Antibody Fv variants against an ASCH domain-containing protein from Pirellulales

Target sequence: MLLFKKKFLPAIRSGEKTQTIRLWKWRMMRPGQRSYIPGAGYVAILQVEPVALAALTDADAIPDGFATADALRHELSTIYGDKLAAGYQAFRVVFRVTGEAK

Starting Fv, numbered sequentially along each chain: VH: EVQLVESGAEVKKPGASVKVSCKASGYTFTDEYIHWVRQAPGQRLEWMGWIRFLFGAAKYSQKFQDRVTITRDTSASTAYMELSSLRSEDTAIYYCARAEEYLSKSLGGRLMFTLAYWGQGTLVTVSS VL: QSALTQPASVSGSPGQSITISCTGTSSDPGKLYTVSWFQQHPGKAPKLMLYDVSKRPSGVSSRFSGSKSGNTASLTISGLQAEDEADYYCSSTLFPRYAVFGGGTKLTVL

This is the structural model for those sequences.
């Protein structure tokens, strides 16, 4: 299950938001896996790649729903602050909604 | 075989509206992105917008957003583009195109699209 | 005002190789993220020749190849043939999920 703030759900349904950055101790998802987004429906997980947060670009930020890489990094610091210092790994999760909720 | 069939040519006066259709031929639309691209005589291709068939969400280029509406009819497997307040410079061939999504190797596996399949085009002529 | 710049025309003789360039800008809408190339014969819809810089759809001849370096993409046609005479458009896919086109290049086969 992937959880998102409500503000991202319209862009997830339209396919304008097709990725998210998650911090995990180890890979928690794989390409080919089906998952669920509350408020948007079932999703196909298409890619899961480790990524360095300093190397994120606008090509990561915009499909994640942020105007710039700096905006994305700021949000990740706010959500994951202590985990960044604790050596958690960042993963780019690429997904596509395949059906509606309920 | 993917085929898109557009409606016939139209002649309109300035100030009128036109609605062009784009239908799946030999199959049904389910979760396609249908784009609209126009080409004035001797001019370049110009992207106008898209609709996601599954949810009906539509997005428009800034140039056209005030005059274009893109819709779909799921039971007819048909998308529509309506352009209002027509001017002589709107004389063009209007294409629909079906996007194909892929994981881009050149962008490290990010989800991208290309306009893989095109309708035959609909000539819209705007003249007084 | 095309955000992507192509030469207006190029020409070549049968059997030669030619290259058509497509130059973007440092910012949207002209930034080259990934590149597609389209061929358009007079009175016909565009046909996808290359996507993701260099990938060929099924049915497209291996004489068509693509590359990108920095902010310039290239379409190369080897073994030029008369039926290659057409207009060629580059396109960049932009985030979130829209596209821009170059101004087009007329290829003449002499």
């Amino acid at each position: 299950m992937l959880l998102f703030k409500k503000k991202f759900l319209p862009a997830i349904r339209s396919g304008e938001k097709t990725q998210t950055i998650r911090l995990w101790k180890w890979r928690m998802m794989r390409p080919g896996q089906r998952s669920y987004i509350p408020g948007a429906g079932y999703v196909a997980i298409l890619q899961v790649e480790p990524v360095a947060l300093a190397a994120l670009t606008d090509a990561d930020a915009i499909p994640d729903g942020f105007a710039t890489a700096d905006a994305l990094r700021h949000e990740l610091s706010t959500i994951y602050g202590d985990k960044l210092a604790a050596g958690y790994q960042a993963f780019r999760v690429v997904f596509r909604v395949t059906g509606e909720a309920k | 075989e993917v085929q898109l069939v557009e409606s016939g040519a139209e002649v309109k006066k300035p100030g009128a509206s036109v609605k062009v259709s784009c239908k799946a031929s030999g199959y049904t639309f389910t979760d396609e992105y249908i784009h609209w691209v126009r080409q004035a005589p001797g001019q370049r291709l110009e992207w106008m917008g898209w609709i996601r068939f599954l949810f009906g969400a539509a997005k428009y280029s800034q140039k056209f957003q005030d005059r274009v509406t893109i819709t779909r009819d799921t039971s007819a497997s048909t998308a529509y583009m309506e352009l209002s307040s027509l001017r002589s410079e709107d004389t063009a061939i209007y294409y629909c195109a079906r996007a194909e999504e892929y994981l881009s190797k050149s962008l490290g596996g990010r989800l991208m699209f290309t306009l893989a399949y095109w309708g035959q085009g609909t000539l819209v002529t705007v003249s007084s | 005002q095309s955000a992507l710049t192509q030469p207006a025309s190029v020409s070549g003789s049968p059997g030669q190789s030619i290259t058509i360039s497509c130059t973007g800008t440092s910012s949207d809408p002209g930034k080259l993220y990934t590149v597609s190339w389209f061929q358009q014969h007079p009175g016909k819809a565009p046909k996808l020749m290359l996507y993701d810089v260099s990938k060929r759809p099924s049915g497209v001849s291996s004489r068509f190849s693509g590359s990108k370096s920095g902010n310039t993409a290239s379409l190369t046609i080897s073994g030029l043939q008369a039926e290659d005479e057409a207009d060629y458009y580059c396109s960049s896919t932009l985030f979130p999920r829209y596209a821009v086109f170059g101004g087009g290049t007329k290829l003449t086969v002499l």

Every structure and outcome here is a computed prediction, not a measurement.

Variant 1. What does VH Y33R do, replacing a tyrosine that hydrogen-bonds to the backbone of target Ser14? Result: It is predicted to impair binding greatly and is dropped. The arginine bonds to the backbone of target Gly15 instead, and VL Phe95 leaves target Ile62 and Pro63 for Thr18. The long, charged side chain may shift how the Fv sits.

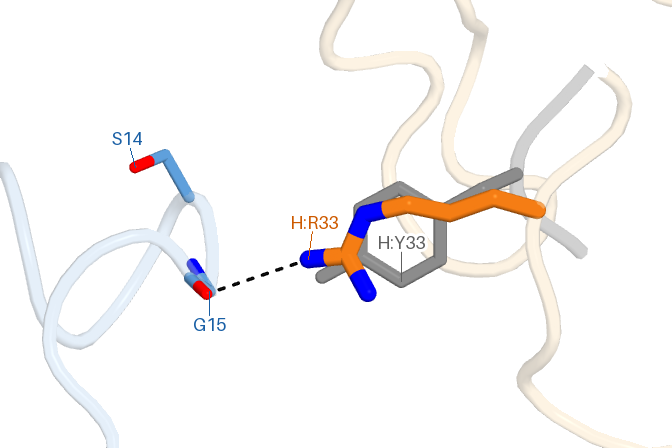
VH Y33R beside target Ser14 and Gly15, with the old side chain gray, the new one orange and the target's residues blue. Only one of the repeated predictions is pictured each time, with dashes for its possible hydrogen bonds; the text goes by what most predictions agree on, which may be fewer bonds.

Variant 2. How does VH D31Y + VH L54H + VL P96N + VL R97Y fare? The two VH residues graze target Val97 through Glu100, VL Pro96 rests on target Glu16 and Ile62, and VL Arg97 bonds to the backbone of target Gly15. Result: By the model, this variant is far less likely to bind, so the start stays. No reliable complex emerges, and no single change can be blamed.

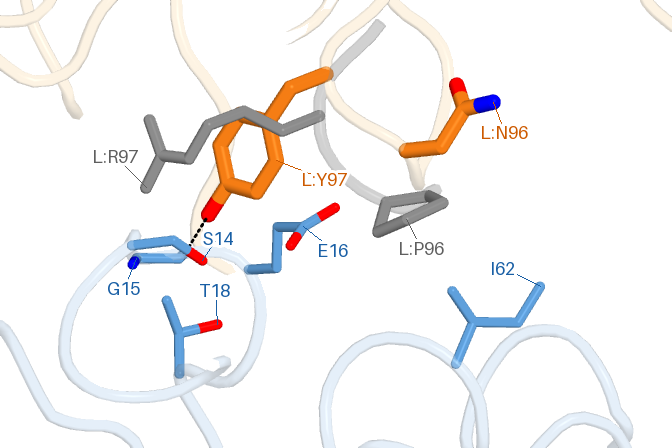
VL P96N + VL R97Y near target Gly15, Glu16 and Ile62.

Variant 3. What happens when VH L111V shortens a leucine lying against target Thr18 and Leu46? Result: The change is expected to reduce affinity sharply and is not kept. The binding geometry is uncertain, but valine, shorter and branched nearer the backbone, may fail to reach this patch.

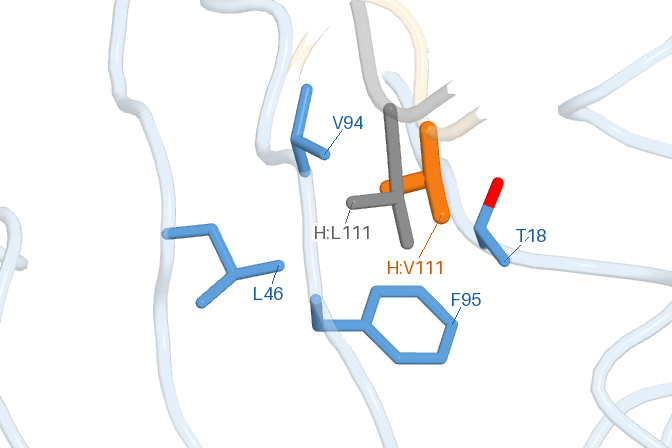
VH L111V with target Thr18, Leu46, Val94 and Phe95.

Variant 4. What about VH G108T + VH R110I + VH L111P + VL F95Q? VH Gly108 skims the target, VH Arg110 forms a salt bridge with target Asp60, VH Leu111 meets target Thr18 and Leu46, and VL Phe95 covers target Ala59, Ile62 and Pro63. Result: Predicted binding is severely impaired, and the set is discarded. The model finds no dependable arrangement. Losing VH Leu111 could be enough, judging by variant 3, though the other changes may contribute.

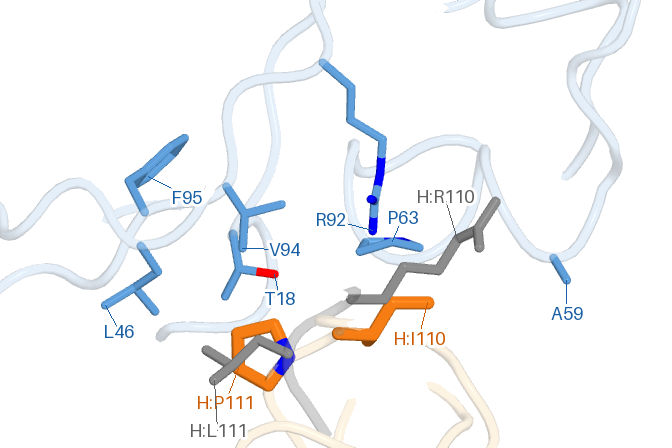
VH R110I + VH L111P among target Thr18, Leu46, Ala59 and Arg92.

Variant 5. How does VL R97K do, given that the arginine lies against target Gly15 and hydrogen-bonds to its backbone? Result: The model makes binding much less likely, and arginine stays. The Fv cannot be placed with confidence. Since lysine keeps the charge, arginine's reach or its flat, hydrogen-bonding tip probably matters.

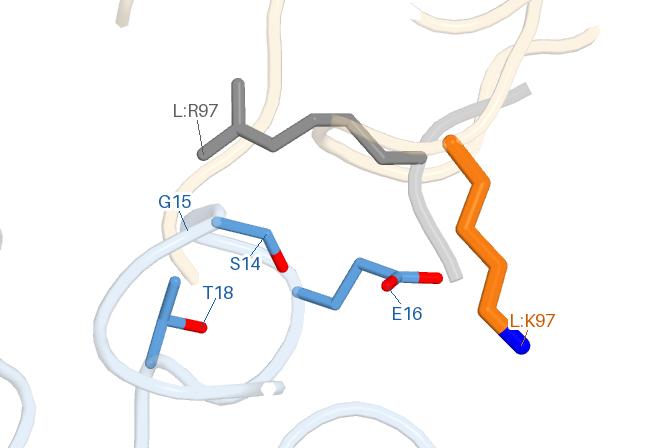
VL R97K near target Ser14, Gly15, Glu16 and Thr18.

Variant 6. What comes of VH Y33F + VL P96M? The tyrosine bonds to the backbone of target Ser14, and the proline touches target Glu16 and Ile62. Result: The pair is predicted to improve binding and gives the best design so far. VH Phe33 loses the hydrogen bond, while VL Met96 lies along target Glu16, Lys17 and Pro63. The flexible methionine may fit this surface better, but neither change is tested alone.

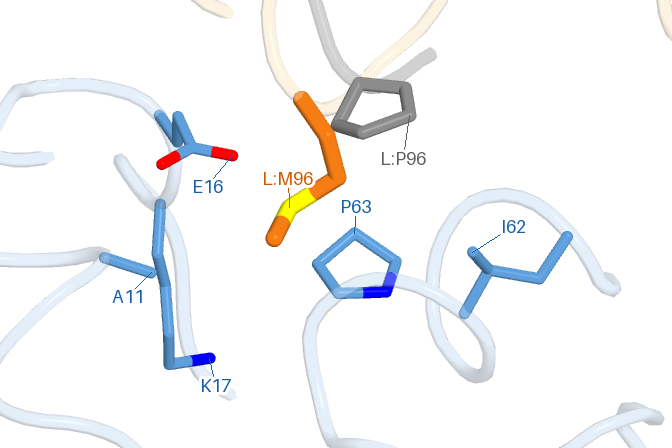
VL P96M with target Glu16, Lys17, Ile62 and Pro63.

Variant 7. VH Phe33 only brushes target Ser14, Gly15 and Arg96, so what does VH F33H do? Result: It is expected to enhance affinity and is carried forward. Histidine restores the hydrogen bond to the backbone of target Ser14, and VH Arg52 regains contact with that serine. A compact polar ring seems to suit this exposed backbone.

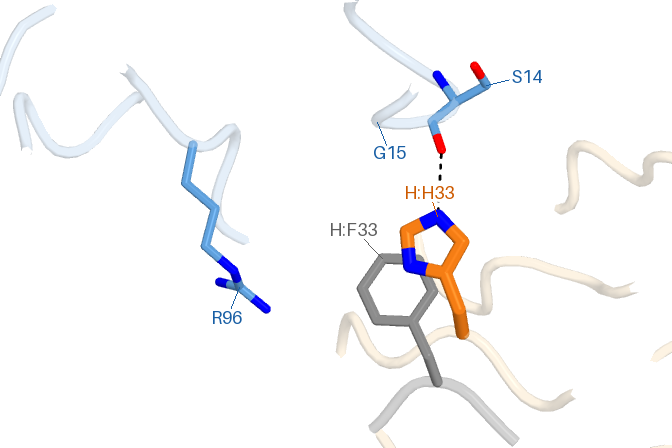
VH F33H beside target Ser14, Gly15 and Arg96.

Variant 8. What is the effect of VH A116D, at an alanine with no lasting target contact? Result: Predicted binding is about the same, and alanine is retained. The aspartate also stays clear of the target, which probably explains the tolerance. A new salt bridge between VL Arg97 and target Glu16 brings no evident benefit.

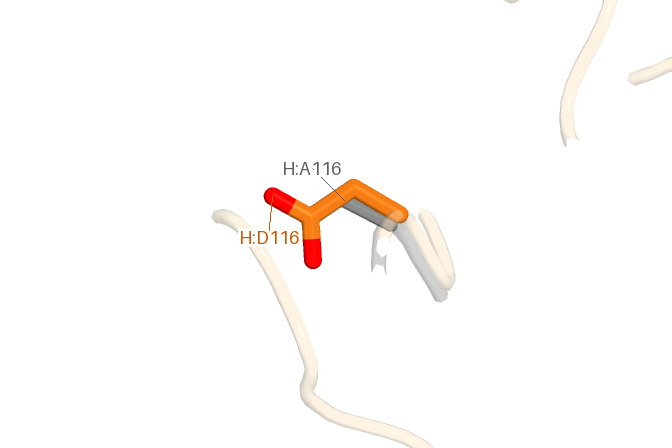
VH A116D, with no target residue close enough to draw.

Variant 9. How about VH H33I + VH L103V + VH L107S + VH L111V? The histidine bonds to target Ser14, VH Leu103 touches target Leu46, VH Leu107 has no stable contact, and VH Leu111 meets target Thr18, Leu46 and Arg96. Result: Expected affinity is greatly reduced, and none is kept. No trustworthy complex is modelled. Isoleucine cannot make histidine's hydrogen bond, and VH L111V is already unfavorable alone, so both are plausible causes.

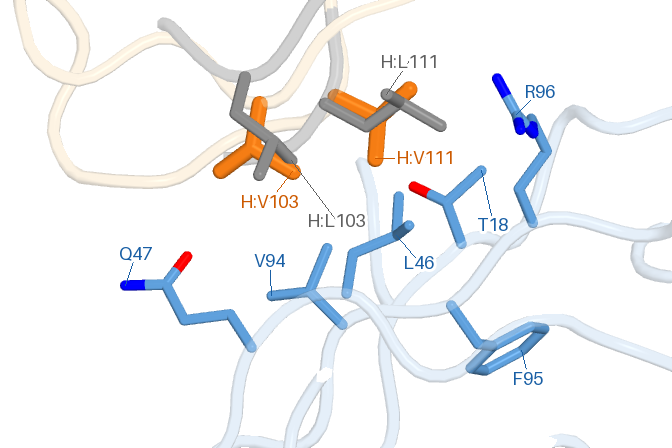
VH L103V + VH L111V near target Thr18, Leu46, Gln47 and Arg96.

Variant 10. What follows from VH H33Y + VH I34M + VL K31G + VL F95P? The histidine bonds to target Ser14, the isoleucine lacks steady contact, the lysine grazes target Asp58, and the phenylalanine covers target Ala59, Ile62 and Pro63. Result: The set is predicted to impair binding strongly and is dropped. Tyrosine keeps the hydrogen bond, but VL Pro95 misses target Ala59, and VH Arg110 loses its bond to that residue's backbone. Thinner coverage of this helix may be part of the cost.

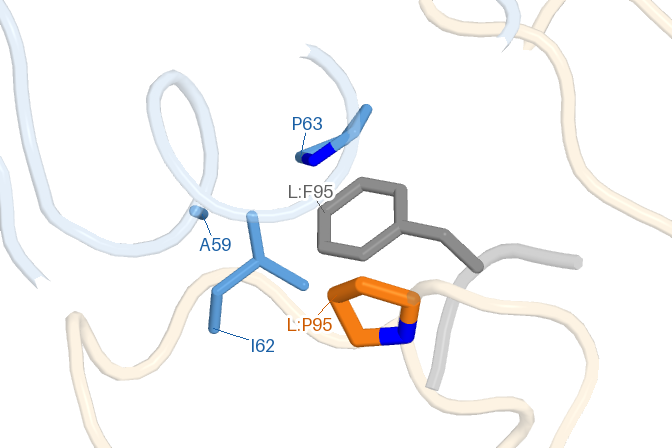
VL F95P with target Ala59, Ile62 and Pro63.

Variant 11. What does VH A57P do to an alanine resting on target Ser14? Result: Binding becomes less likely, by the model, so alanine stays. Proline loses the contact, VH His33 and VH Trp50 also release target Ser14, and VH Arg52 loses its bond to target Arg13. Proline's rigid backbone may distort CDR-H2.

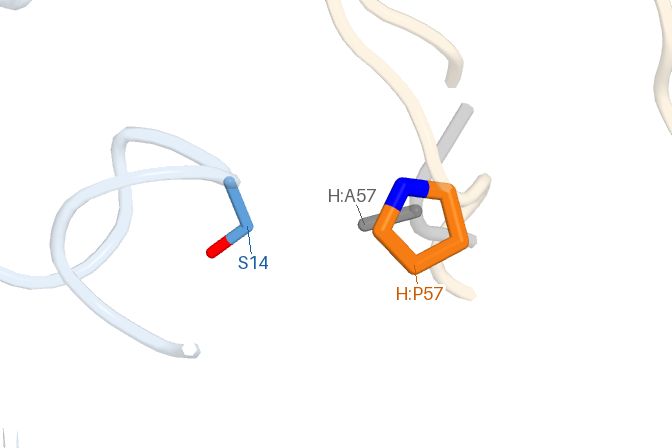
VH A57P beside target Ser14.

Variant 12. How does VL Y33N + VL F95R fare, when both rings touch target Ala59 and the phenylalanine also reaches Ile62 and Pro63? Result: The pair is expected to reduce affinity steeply and is set aside. The asparagine makes no lasting contact, and the arginine keeps only target Ile62. Polar side chains probably match this nonpolar helix face poorly.

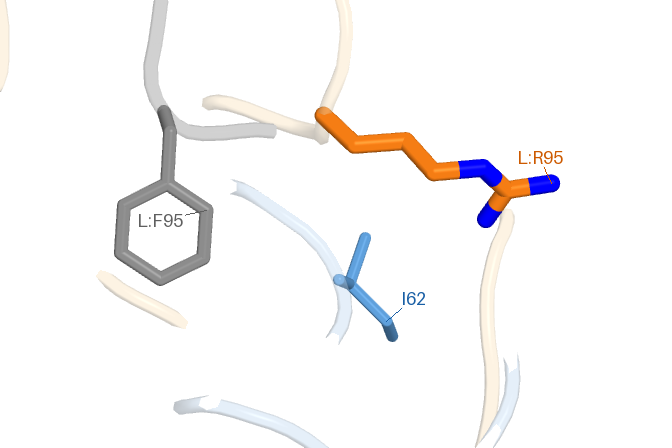
VL F95R near target Ile62, with the old binder laid onto the new pose.

Variant 13. What happens with VH F55Y + VH A58T + VH K105P + VL P29I? Of the old residues, only the phenylalanine steadily touches the target, at Arg13. Result: Predicted binding improves, and all four enter the best design so far. VH Tyr55 lies against target Arg13, Ala40 and Glu100, hydrogen-bonds to the backbones of target Ala40 and Ala101, and bonds through its own backbone to target Glu100. VL Leu32 also gains target Asp58 and Ala59. The added hydroxyl is a plausible contributor, although its effect is not isolated.

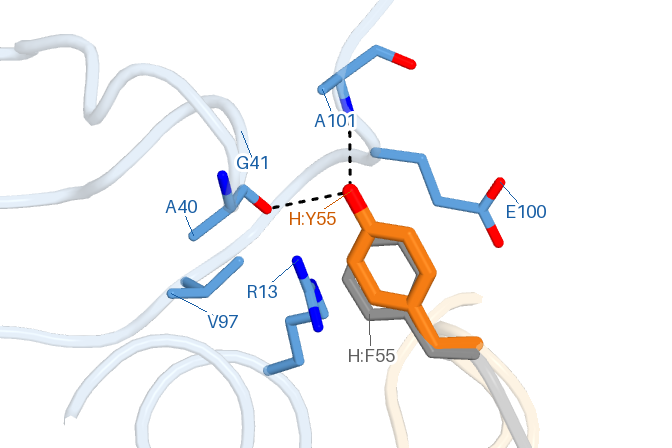
VH F55Y among target Arg13, Ala40, Glu100 and Ala101.

Variant 14. What about VH Y55H + VH R110Y? The tyrosine holds target Arg13, Ala40, Glu100 and Ala101, while the arginine engages target Ala59 and Asp60, near the like-charged Arg92. Result: This variant is less likely to bind, by the model, and is not adopted. VH His55 retains only target Arg13, whereas VH Tyr110 bonds to target Asp60 and touches Arg92. Losing the hydrogen bonds of VH Tyr55 seems the likelier cost.

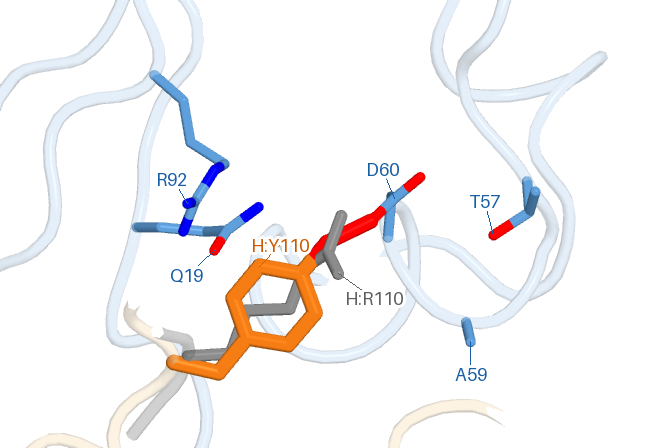
VH R110Y with target Ala59, Asp60 and Arg92.

Variant 15. What comes of VH R52H + VH Y55K + VH R110T + VH L111M? VH Arg52 bonds to the backbones of target Arg13 and Val97, and VH Tyr55 to those of target Ala40 and Ala101. VH Arg110 pairs with target Asp60, and VH Leu111 meets target Thr18 and Leu46. Result: The changes are predicted to impair binding and are dropped. VH His52 loses both bonds, VH Lys55 keeps the one to target Ala40, VH Thr110 touches only target Pro63, and VH Met111 trades target Leu46 for Arg96. The lost backbone bonds may account for some of the decline.

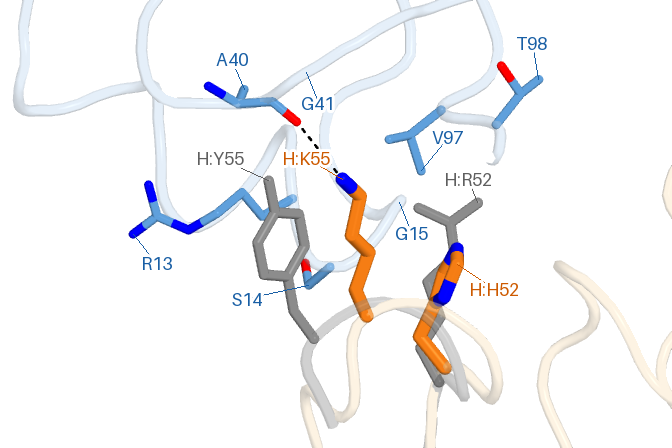
VH R52H + VH Y55K near target Arg13, Ser14, Ala40 and Val97.

Variant 16. How does VH E101P + VH M112F + VL V35I + VL F95I do? The glutamate forms a salt bridge with target Arg96, the phenylalanine covers target Ala59, Ile62 and Pro63, and the other two lack stable contacts. Result: A large reduction in affinity is expected, so the set is discarded. VH Pro101 and VH Asp31 lack the former bridges to target Arg96, though VH Glu32 gains one, and VL Ile95 misses target Ala59. Either loss could matter, as could proline's effect on CDR-H3.

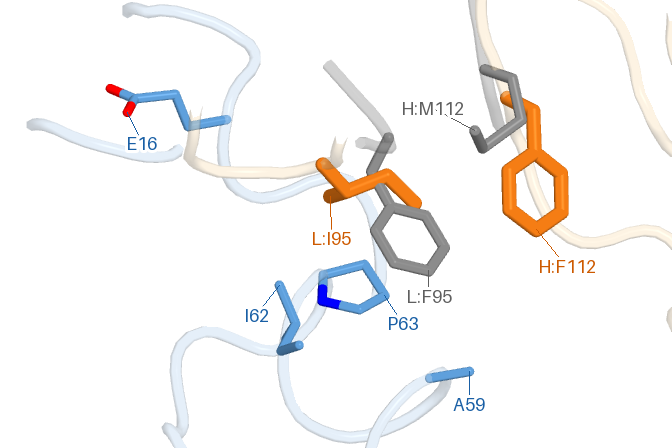
VH M112F + VL F95I with target Glu16, Ala59, Ile62 and Pro63.

Variant 17. What does VH R110A do, removing an arginine that bonds to the backbone of target Ala59 and pairs with target Asp60, close to Arg92? Result: Predicted binding is essentially unchanged, and arginine remains. Alanine merely grazes target Gln19. Relief of repulsion from target Arg92 may offset the lost bonds, or those bonds may be worth little.

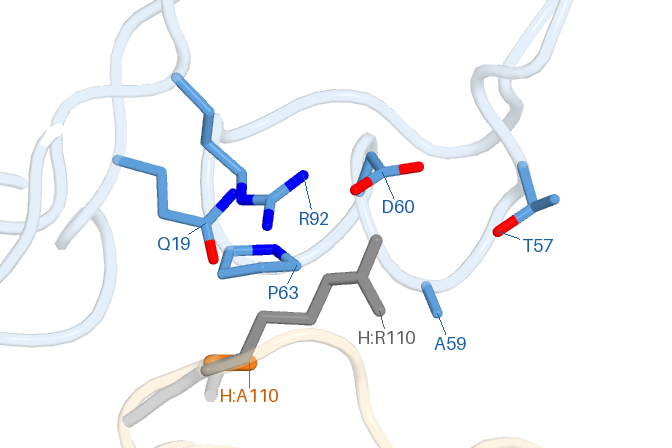
VH R110A near target Gln19, Ala59, Asp60 and Arg92.

The best design overall is variant 13, predicted to bind far better than the start. It carries VH Y33H + VH F55Y + VH A58T + VH K105P + VL P29I + VL P96M.

Final Fv: VH: EVQLVESGAEVKKPGASVKVSCKASGYTFTDEHIHWVRQAPGQRLEWMGWIRFLYGATKYSQKFQDRVTITRDTSASTAYMELSSLRSEDTAIYYCARAEEYLSPSLGGRLMFTLAYWGQGTLVTVSS VL: QSALTQPASVSGSPGQSITISCTGTSSDIGKLYTVSWFQQHPGKAPKLMLYDVSKRPSGVSSRFSGSKSGNTASLTISGLQAEDEADYYCSSTLFMRYAVFGGGTKLTVL

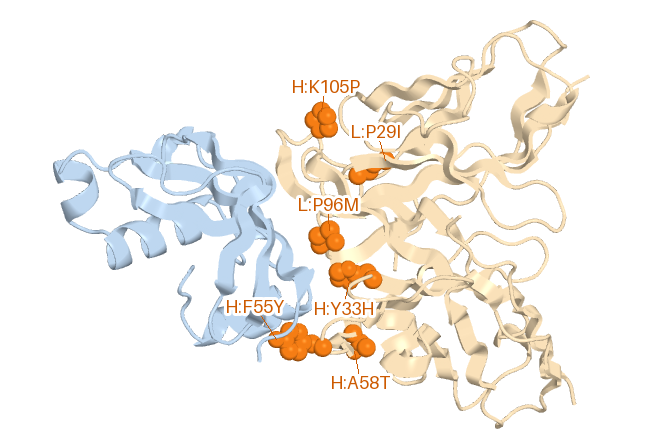
The final complex, with the target pale blue, the binder pale orange and side chains that differ from the start as orange spheres.

The predictions favor hydrogen bonds to the target's exposed backbone: from VH His33 to target Ser14, from VH Arg52 to target Arg13 and Val97, and from VH Tyr55 to target Ala40 and Ala101. They also favor nonpolar cover, with VH Leu111 on target Thr18 and Leu46 and aromatic VL Phe95 on target Ala59, Ile62 and Pro63. The preferred design sets acidic VH Asp31 and VH Glu101 against target Arg96, and has methionine at VL 96 and arginine at VL 97. Support is most direct for VH 33, VH 111 and VL 97, since the others change only in combinations. VH Arg110 appears dispensable despite its salt bridge.

The predictions disfavor arginine at VH 33, proline at VH 57 and, less certainly, losing the ring at VL 95. They also weigh heavily against two seemingly conservative changes, VH L111V and VL R97K.